# A histidine loop and a leucine-rich helix: designing against an SRPBCC protein

A histidine in a loop stands out at a site otherwise rich in leucine. The site belongs to the target, an SRPBCC family protein from Levilactobacillus, and a 79-residue minibinder meets it with its first and third helices. Every structure and binding effect here comes from computation rather than experiment.

Target sequence: MTQTPLFQNTLTTSLSPAQIRARLLDLTDLPRWNPAITQVTPTSTGSHLTRQQPALNHSEDVTVTTTATQVQYHSVGEHLAYTLTFTLMATPTGTHLTEELTLANSAALTYLLRLLAPLTQAAFARNLQLLVAPLPTEANAGAAHD

Starting binder: MSDSEKKEFREIIRILARIASRYVDELSKGGGGGEIAIRLKPKIYRLLNFDDDDAEKIIKLLVSVIKSLIALYQILQSQ

The two are predicted to dock like this:
């Protein structure tokens, strides 16, 4: 609950909190913005993810929970369990988005992953930029209302 | 530690070594950090090819590899 995150990333975007929430809740959108994920298969409780190798998890089962300002992915795979928390705060021109990763693993693995955190943080920061990138459907919808 | 816990831990070490190898290759594509990369590759090779005789020694080697990889990353980001 009050765990220190492995890393935190932030960005500001013109997308509304509702737009970002919709993308995060569509787990089939994951390969678009997280290229480490190669397949997403819906399950009764969430989705089953397959990862590009090498990775600690070959596959993961993810479930999603939400609050008024947060979307959380709770993920469990062969070697790694983690929570990815997205906080969506409205701004006058869009959203201030915060991403935090917390681990639920043994102390030894957590220590090794904390040493690697700068590389992991950088990869997830790039993924956030892809998350908020304009989609062709949204651009077409805007043109249709002219 | 049980036999299955030892096997899982050794698999984690080998996976982390493969991840480190991928990062060294990616970071070295720009041509920087050559001395650190040259020192890292033999250590990664040892991690990929270790046997079961000394887990503590292998963990220390893995920590050394990770610290050197982060140092390489930080040097290249400062350029």
């Amino acid at each position: 609950m009050t765990q220190t995150p492995l890393f935190q990333n932030t960005l500001t975007t013109s997308l509304s909190p509702a737009q970002i929430r919709a993308r995060l809740l569509d787990l089939t959108d994951l390969p678009r913005w997280n290229p480490a994920i190669t397949q997403v298969t819906p399950t009764s409780t969430g989705s089953h993810l397959t990862r590009q190798q090498p990775a600690l998890n070959h596959s993961e089962d993810v479930t999603v929970t939400t609050t008024a300002t947060q979307v959380q992915y709770h993920s469990v795979g062969e070697h790694l369990a983690y929570t990815l928390t997205f906080t969506l705060m409205a701004t006058p021109t869009g959203t201030h988005l915060t991403e935090e990763l917390t681990l639920a693993n043994s102390a030894a693995l957590t220590y090794l992953l904390r040493l690697l955190a700068p590389l992991t943080q950088a990869a997830f920061a790039r993924n956030l930029q892809l998350l908020v990138a304009p989609l062709p459907t949204e651009a077409n919808a805007g043109a249709a209302h002219d | 530690m049980s036999d299955s816990e030892k096997k899982e831990f050794r698999e984690i070490i080998r996976i982390l070594a493969r991840i480190a190898s991928r990062y060294v290759d990616e970071l070295s594509k720009g041509g920087g950090g050559g001395e650190i990369a040259i020192r890292l590759k033999p250590k990664i090779y040892r991690l990929l090819n270790f046997d079961d005789d000394d887990a503590e020694k292998i963990i220390k080697l893995l920590v050394s590899v990770i610290k050197s990889l982060i140092a390489l990353y930080q040097i290249l980001q400062s350029q």

Each mutant is made from the running best, initially the starting binder. Substitutions are always in the binder, and target residues are identified as such.

## Helix 1 and the target's loops

Binder I12 rests on target L56, H79 and L109, L16 on target L56, and Y73 on target L119, while R22 grazes target Q52 to P54. Does binding go down after I12F/L16I/R22E/Y73H?

Prediction: Yes, it goes down sharply. No reliable bound arrangement emerges, so there are no new contacts to interpret. Phenylalanine may crowd the target's loops, but any of the substitutions could be responsible.

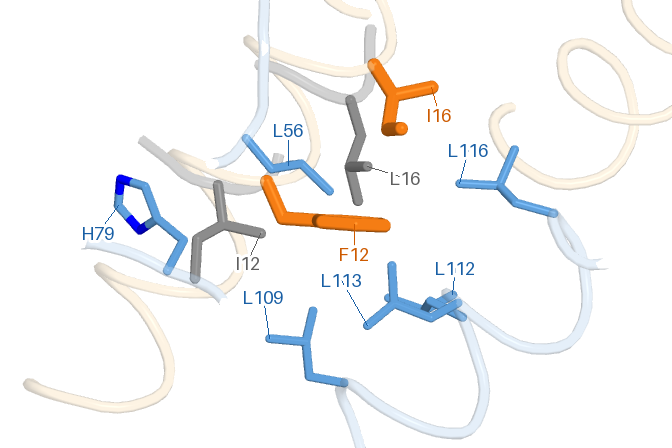
I12F and L16I, with old side chains gray and new ones orange, beside target residues in blue, including L56, H79 and L109. Only one of the repeated predictions is pictured each time, with dashes for its possible hydrogen bonds; the discussion ignores those that don't recur across predictions.

Binder E8 hydrogen-bonds to target H79, which E11 and I12 also touch, and I66 lies against target L112, L115 and L116. Does E8D/E11K/I12V/I66M bind more tightly than the running best?

Prediction: No, less tightly. M66 keeps the same partners, but D8 loses the hydrogen bond, K11 only skims the histidine, and V12 lets go of target L56 and L109. The shorter side chains at 8 and 12 probably lack the necessary reach.

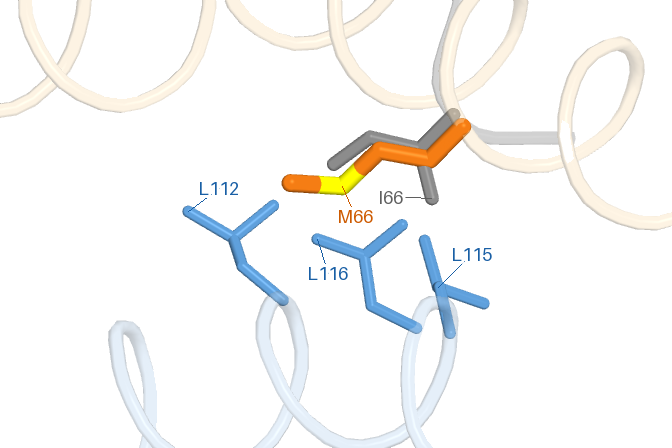
I66M beside target L112, L115 and L116.

## Across to the target's leucine-rich helix

Binder L62 touches target L112. At the loops, E8 bonds to target H79, L16 meets target L56, and R22 brushes target Q52 to P54. Does E8D/L16Y/R22Q/L62Y do anything to binding at all?

Prediction: Yes, it weakens it greatly. Y62 hydrogen-bonds to the backbone of target L112 and Y16 moves to target L116, but D8 loses the histidine, and binder Y23, I66 and I70 each lose a target leucine. The added rings may shift the helices out of their snug fit.

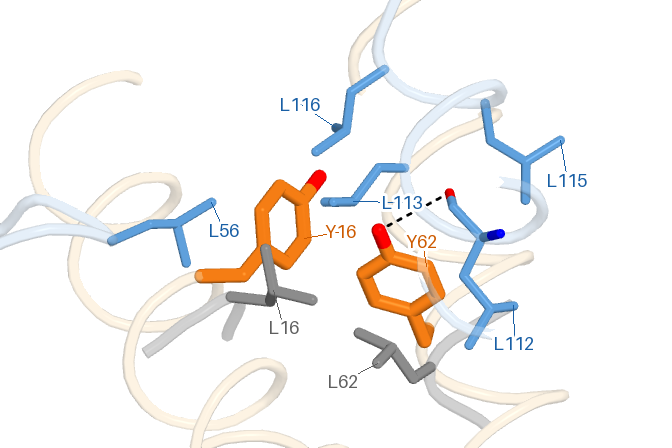
L62Y and L16Y with target residues including L56, L112 and L116.

Binder I66 sits among target L112, L115 and L116, and I70 covers target L116, P118 and L119. Does I66L/I70V enhance binding?

Prediction: Yes, it enhances binding, and both substitutions enter the running best. L66 keeps its partners and V70 retains target P118, while binder L16 and K67 now reach target L112 and L115, respectively. Different branching at 66 and less bulk at 70 may let the helices settle together, though their contributions cannot be separated.

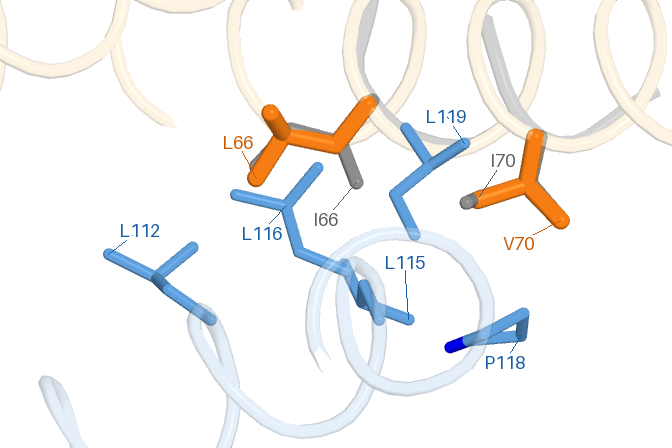
I66L and I70V against target L112, L115, L116, P118 and L119.

## The loop contacts and the middle of helix 3

Binder I15 lies on target A55 and L56, and V63 on target L115. With I15M/V63L, is binding increased, decreased or unchanged?

Prediction: Decreased, by a wide margin. The binder cannot be placed with confidence, so contacts offer no explanation. Both substitutions remain hydrophobic but remove a branch near the backbone, suggesting that shape matters as well as oiliness.

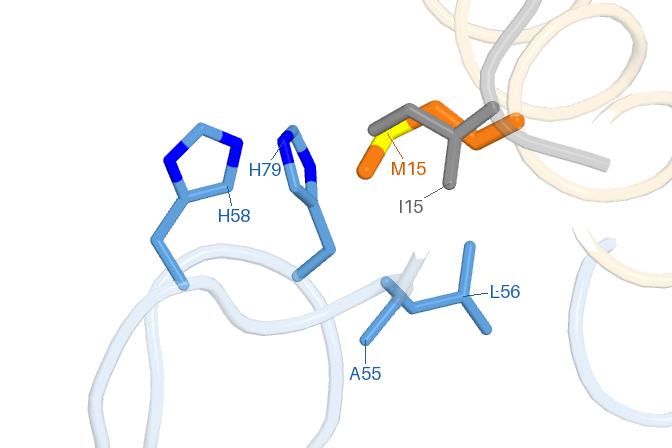
I15M near target A55, L56, H58 and H79.

Binder Y23 leans on target L119, and V63 on target L115. Would Y23A/V63I make the binder better?

Prediction: Probably not; it looks unchanged, and the running best stays. A23 has no lasting contact, I63 adds target Y111, and binder R22 hydrogen-bonds to the backbone of target Q53. Either the tyrosine contributes little or these gains offset its removal.

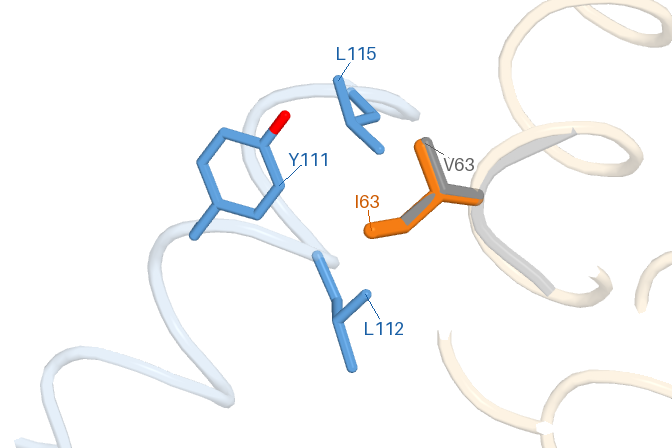
V63I beside target Y111, L112 and L115.

## The two ends of the target helix

Binder R22 grazes target P54, while P42, I59 and A71 have no consistent contact with the target. Does binding drop after R22Q/P42A/I59W/A71K?

Prediction: No, it goes up instead, and all four substitutions are carried forward. W59 spreads over target A108, Y111 and L112, Q22 settles on target P54, and A42 and K71 stay off the interface. Tryptophan's broad ring plausibly buries hydrophobic surface that isoleucine could not reach, but it is not tested alone.

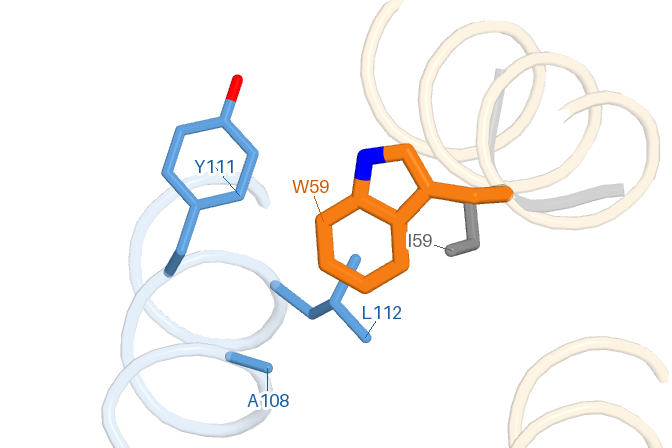
I59W with target A108, Y111 and L112.

Binder E11 now only brushes target H79, and Y73 rests on target L119. Does E11L/Y73W bind more tightly than the running best?

Prediction: No, about as tightly, so neither is kept. L11 lies against the histidine, and W73 covers target P118, L119 and A122. The added contacts bring no clear benefit, perhaps because they lie at the rim, where side chains remain partly exposed.

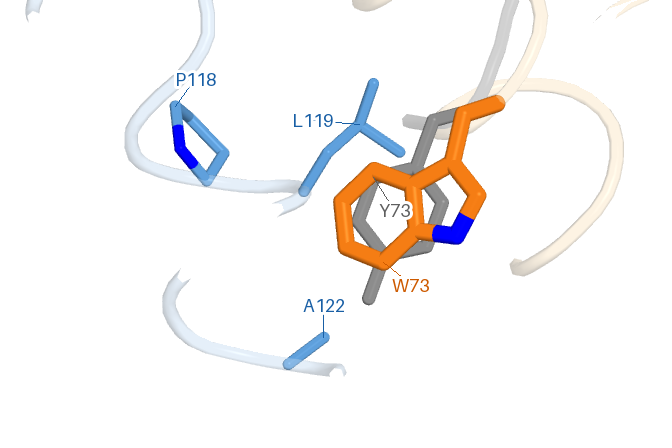
Y73W beside target P118, L119 and A122.

## Around the target's prolines and L119

Binder I19 covers target P54 and A55, and V70 is now modelled against target P118 and L119. Does I19K/V70I affect binding at all?

Prediction: Yes, it weakens it severely, leaving no trustworthy model of the complex. Isoleucine at 70 allows a bound arrangement in the starting binder, so suspicion falls more on K19, which would bring a charge onto a nonpolar patch.

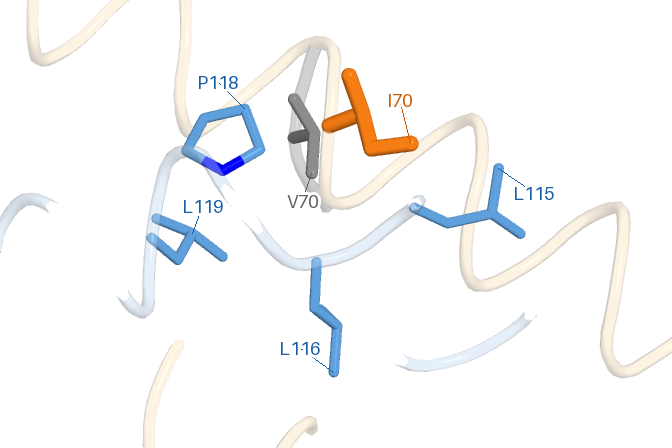
V70I, overlaid on the earlier design's pose, with target L115, L116, P118 and L119.

Binder L66 nestles among target L112, L115 and L116, and L69 touches target L119. Does L66F/L69I enhance binding?

Prediction: No, it reduces binding. F66 keeps the same neighbors, but I69 switches to target L116, binder V70 trades target P118 for L116, and binder L16 loses target L112. The rigid ring may be too bulky here, although the new branching at 69 could also disturb the fit.

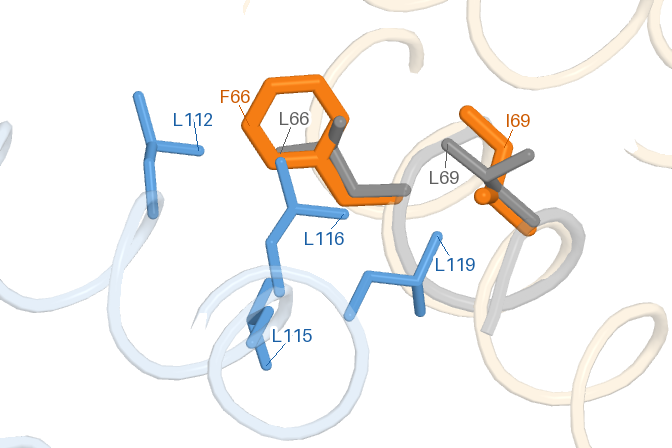
L66F and L69I against target L112, L115, L116 and L119.

Binder Y23 and L69 both contact target L119. Does Y23F/L69V leave binding increased, decreased or unchanged?

Prediction: Essentially unchanged, and the mutant is set aside. F23 holds the contact, V69 nearly loses it, and binder V70 picks up target L116. Neither the hydroxyl at 23 nor leucine's full length at 69 seems essential.

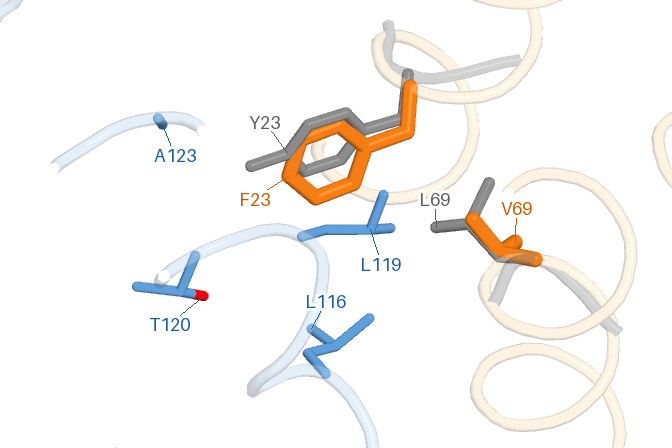
Y23F and L69V near target L116, L119, T120 and A123.

## The edges of the interface

Binder Y23 and Y73 touch target L119, W59 spans target A108, Y111 and L112, and V63 meets target L115. Would Y23K/W59F/V63T/Y73W make the binder better?

Prediction: Probably not; it looks unchanged, and none is kept. F59 retains target Y111 and L112, T63 retains target L115, and W73 adds target P118 and A122. K23 sits near the like charge of target R126. A smaller aromatic at 59 seems tolerable, though gains and losses may cancel.

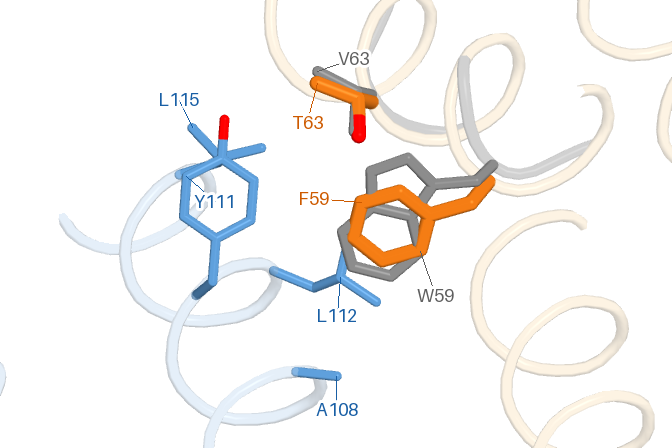
W59F and V63T with target A108, Y111, L112 and L115.

Binder Y23 rests on target L119, whereas the binder's F9, S21 and A55 make no lasting contact. Does binding go down after F9M/S21K/Y23K/A55L?

Prediction: No, it goes up instead, and this mutant becomes the running best. K23 lies on target L119, presumably through its hydrocarbon stem, M9 skims target A108 and L112, and K21 and L55 have no stable partner. Binder E11 and I12 gain contact with target H79 and L109, respectively. Helix 1 may be seated better, but the contacts single out no substitution.

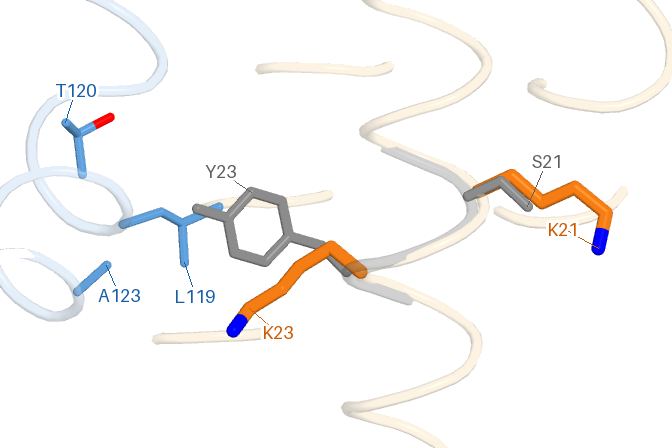
Y23K and S21K, shown with target L119, T120 and A123.

## The hydrophobic center and neighboring loops

Binder M9 skims target A108 and L112, and L62 touches the latter. L66 meets target L112, L115 and L116, and V70 meets target L116, P118 and L119. Does M9Q/L62F/L66S/V70I bind more tightly than the running best?

Prediction: No, less tightly. F62 adds target L116, but I70 loses it, and both Q9 and S66 lose target L112. Small, polar serine probably fills the space among the leucines poorly, though the other substitutions may share the blame.

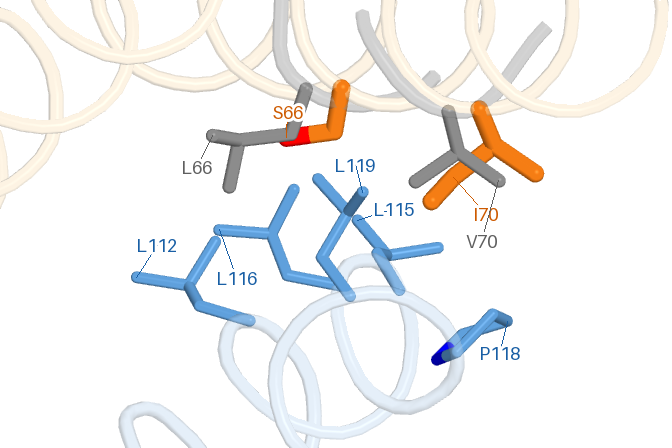
L66S and V70I beside target L112, L115, L116, P118 and L119.

Binder E11 contacts target H79, I15 and I19 together cover target P54 to L56, and L62 touches target L112. Does E11I/I15Y/I19V/L62F do anything to binding?

Prediction: Yes, it weakens it greatly. Y15 leaves target A55 and L56 to hydrogen-bond with target H58, V19 keeps only target P54, and I11 loses the histidine. F62 stays on target L112. The new hydrogen bond apparently cannot repay the loss of close nonpolar packing along the loop.

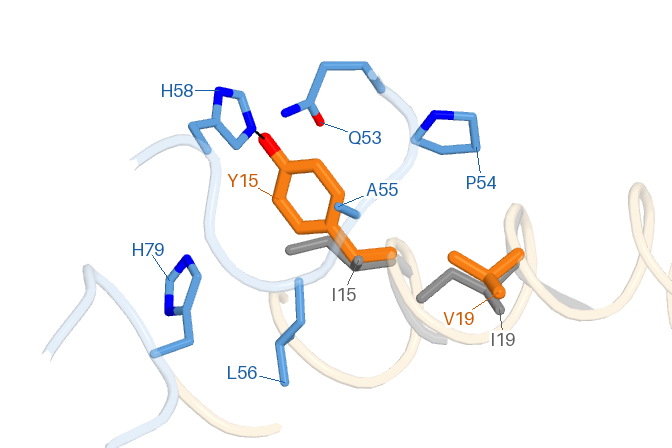
I15Y and I19V with target residues including P54, A55, L56 and H58.

Binder E8 bonds to target H79, V63 touches target L115, L69 touches target L119, and V70 covers target L116, P118 and L119. Does E8M/V63A/L69K/V70I enhance binding?

Prediction: No, it reduces binding sharply. M8, A63 and K69 all lack stable contacts, and I70 keeps only target L119. Losing the hydrogen bond while thinning the hydrophobic face of helix 3 probably loosens both sides of the interface.

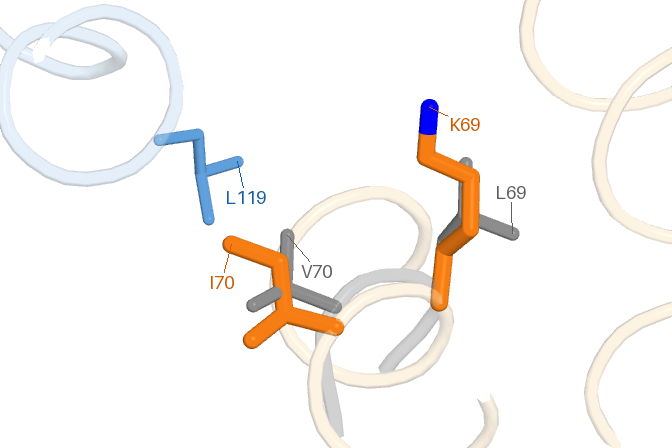
V70I and L69K near target L119, with the old binder overlaid on the new pose.

## The periphery and the binder's loops

Binder Y73 rests on target L119, Q74 grazes target P118, and D3 and G32 have no regular partner. With D3E/G32K/Y73W/Q74R, is binding increased, decreased or unchanged?

Prediction: Roughly unchanged, so the running best stands. W73 covers target P118, L119 and A122, R74 still only grazes the proline, and E3 and K32 stay off the interface. Again, a larger ring at 73 seems to add little.

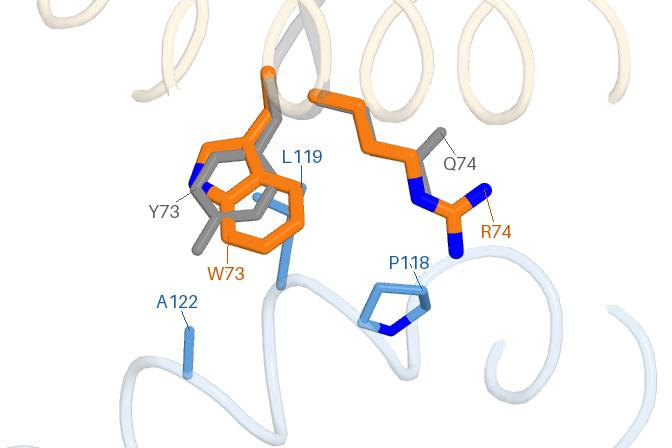
Y73W and Q74R beside target P118, L119 and A122.

Binder L62 touches target L112, while G33, D51 and Q77 make no consistent contact. Would G33L/D51K/L62I/Q77K make the binder better?

Prediction: Probably not; it looks unchanged and is not adopted. I62 keeps target L112 and the other new residues find no partner, though binder E11 slips off target H79. Isoleucine, the same size as leucine, likely does the same job.

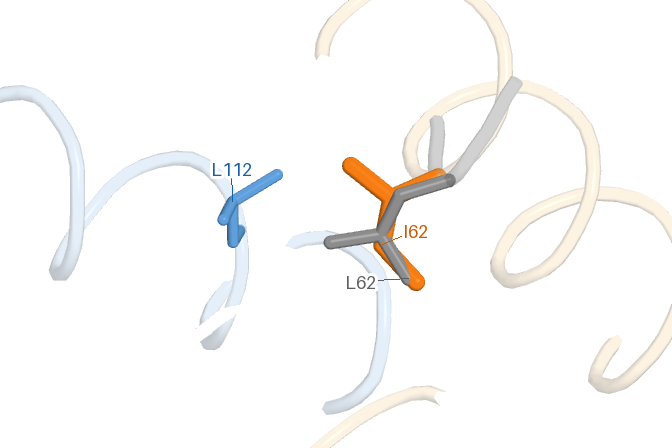
L62I next to target L112.

## The whole interface

The best design overall carries F9M/S21K/R22Q/Y23K/P42A/A55L/I59W/I66L/I70V/A71K and is predicted to bind far better than the starting binder.

Final binder: MSDSEKKEMREIIRILARIAKQKVDELSKGGGGGEIAIRLKAKIYRLLNFDDDDLEKIWKLLVSVLKSLVKLYQILQSQ

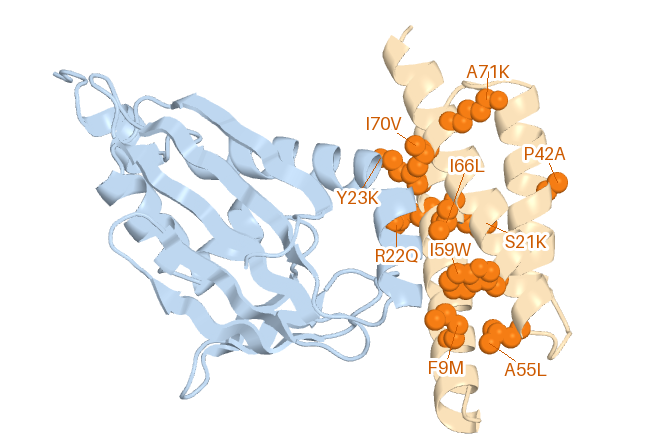
The final complex, with the target pale blue, the binder pale orange and the side chains that differ from the start as orange spheres.

On helix 1, the predictions favor branched aliphatic side chains: I12, I15, L16 and I19 together cover target P54, A55 and L56. They also favor glutamate at 8, long enough to hydrogen-bond to target H79. Every mutant altering these positions fares worse, although each carries several substitutions.

On helix 3, they favor an aromatic at 59 over target Y111 and L112, followed by modestly sized, mostly nonpolar side chains along the target's leucines: leucine or isoleucine at 62, a beta-branched residue at 63, leucine at 66, leucine or valine at 69, and valine at 70. Position 23 is permissive, and 73 accepts tyrosine or tryptophan.

The predictions argue against new rings at binder positions 12, 15, 16, 62 and 66, lysine at 19 or 69, and serine at 66. They favor a close, uncharged fit at the center, with the large aromatic side chains at either end of the target helix.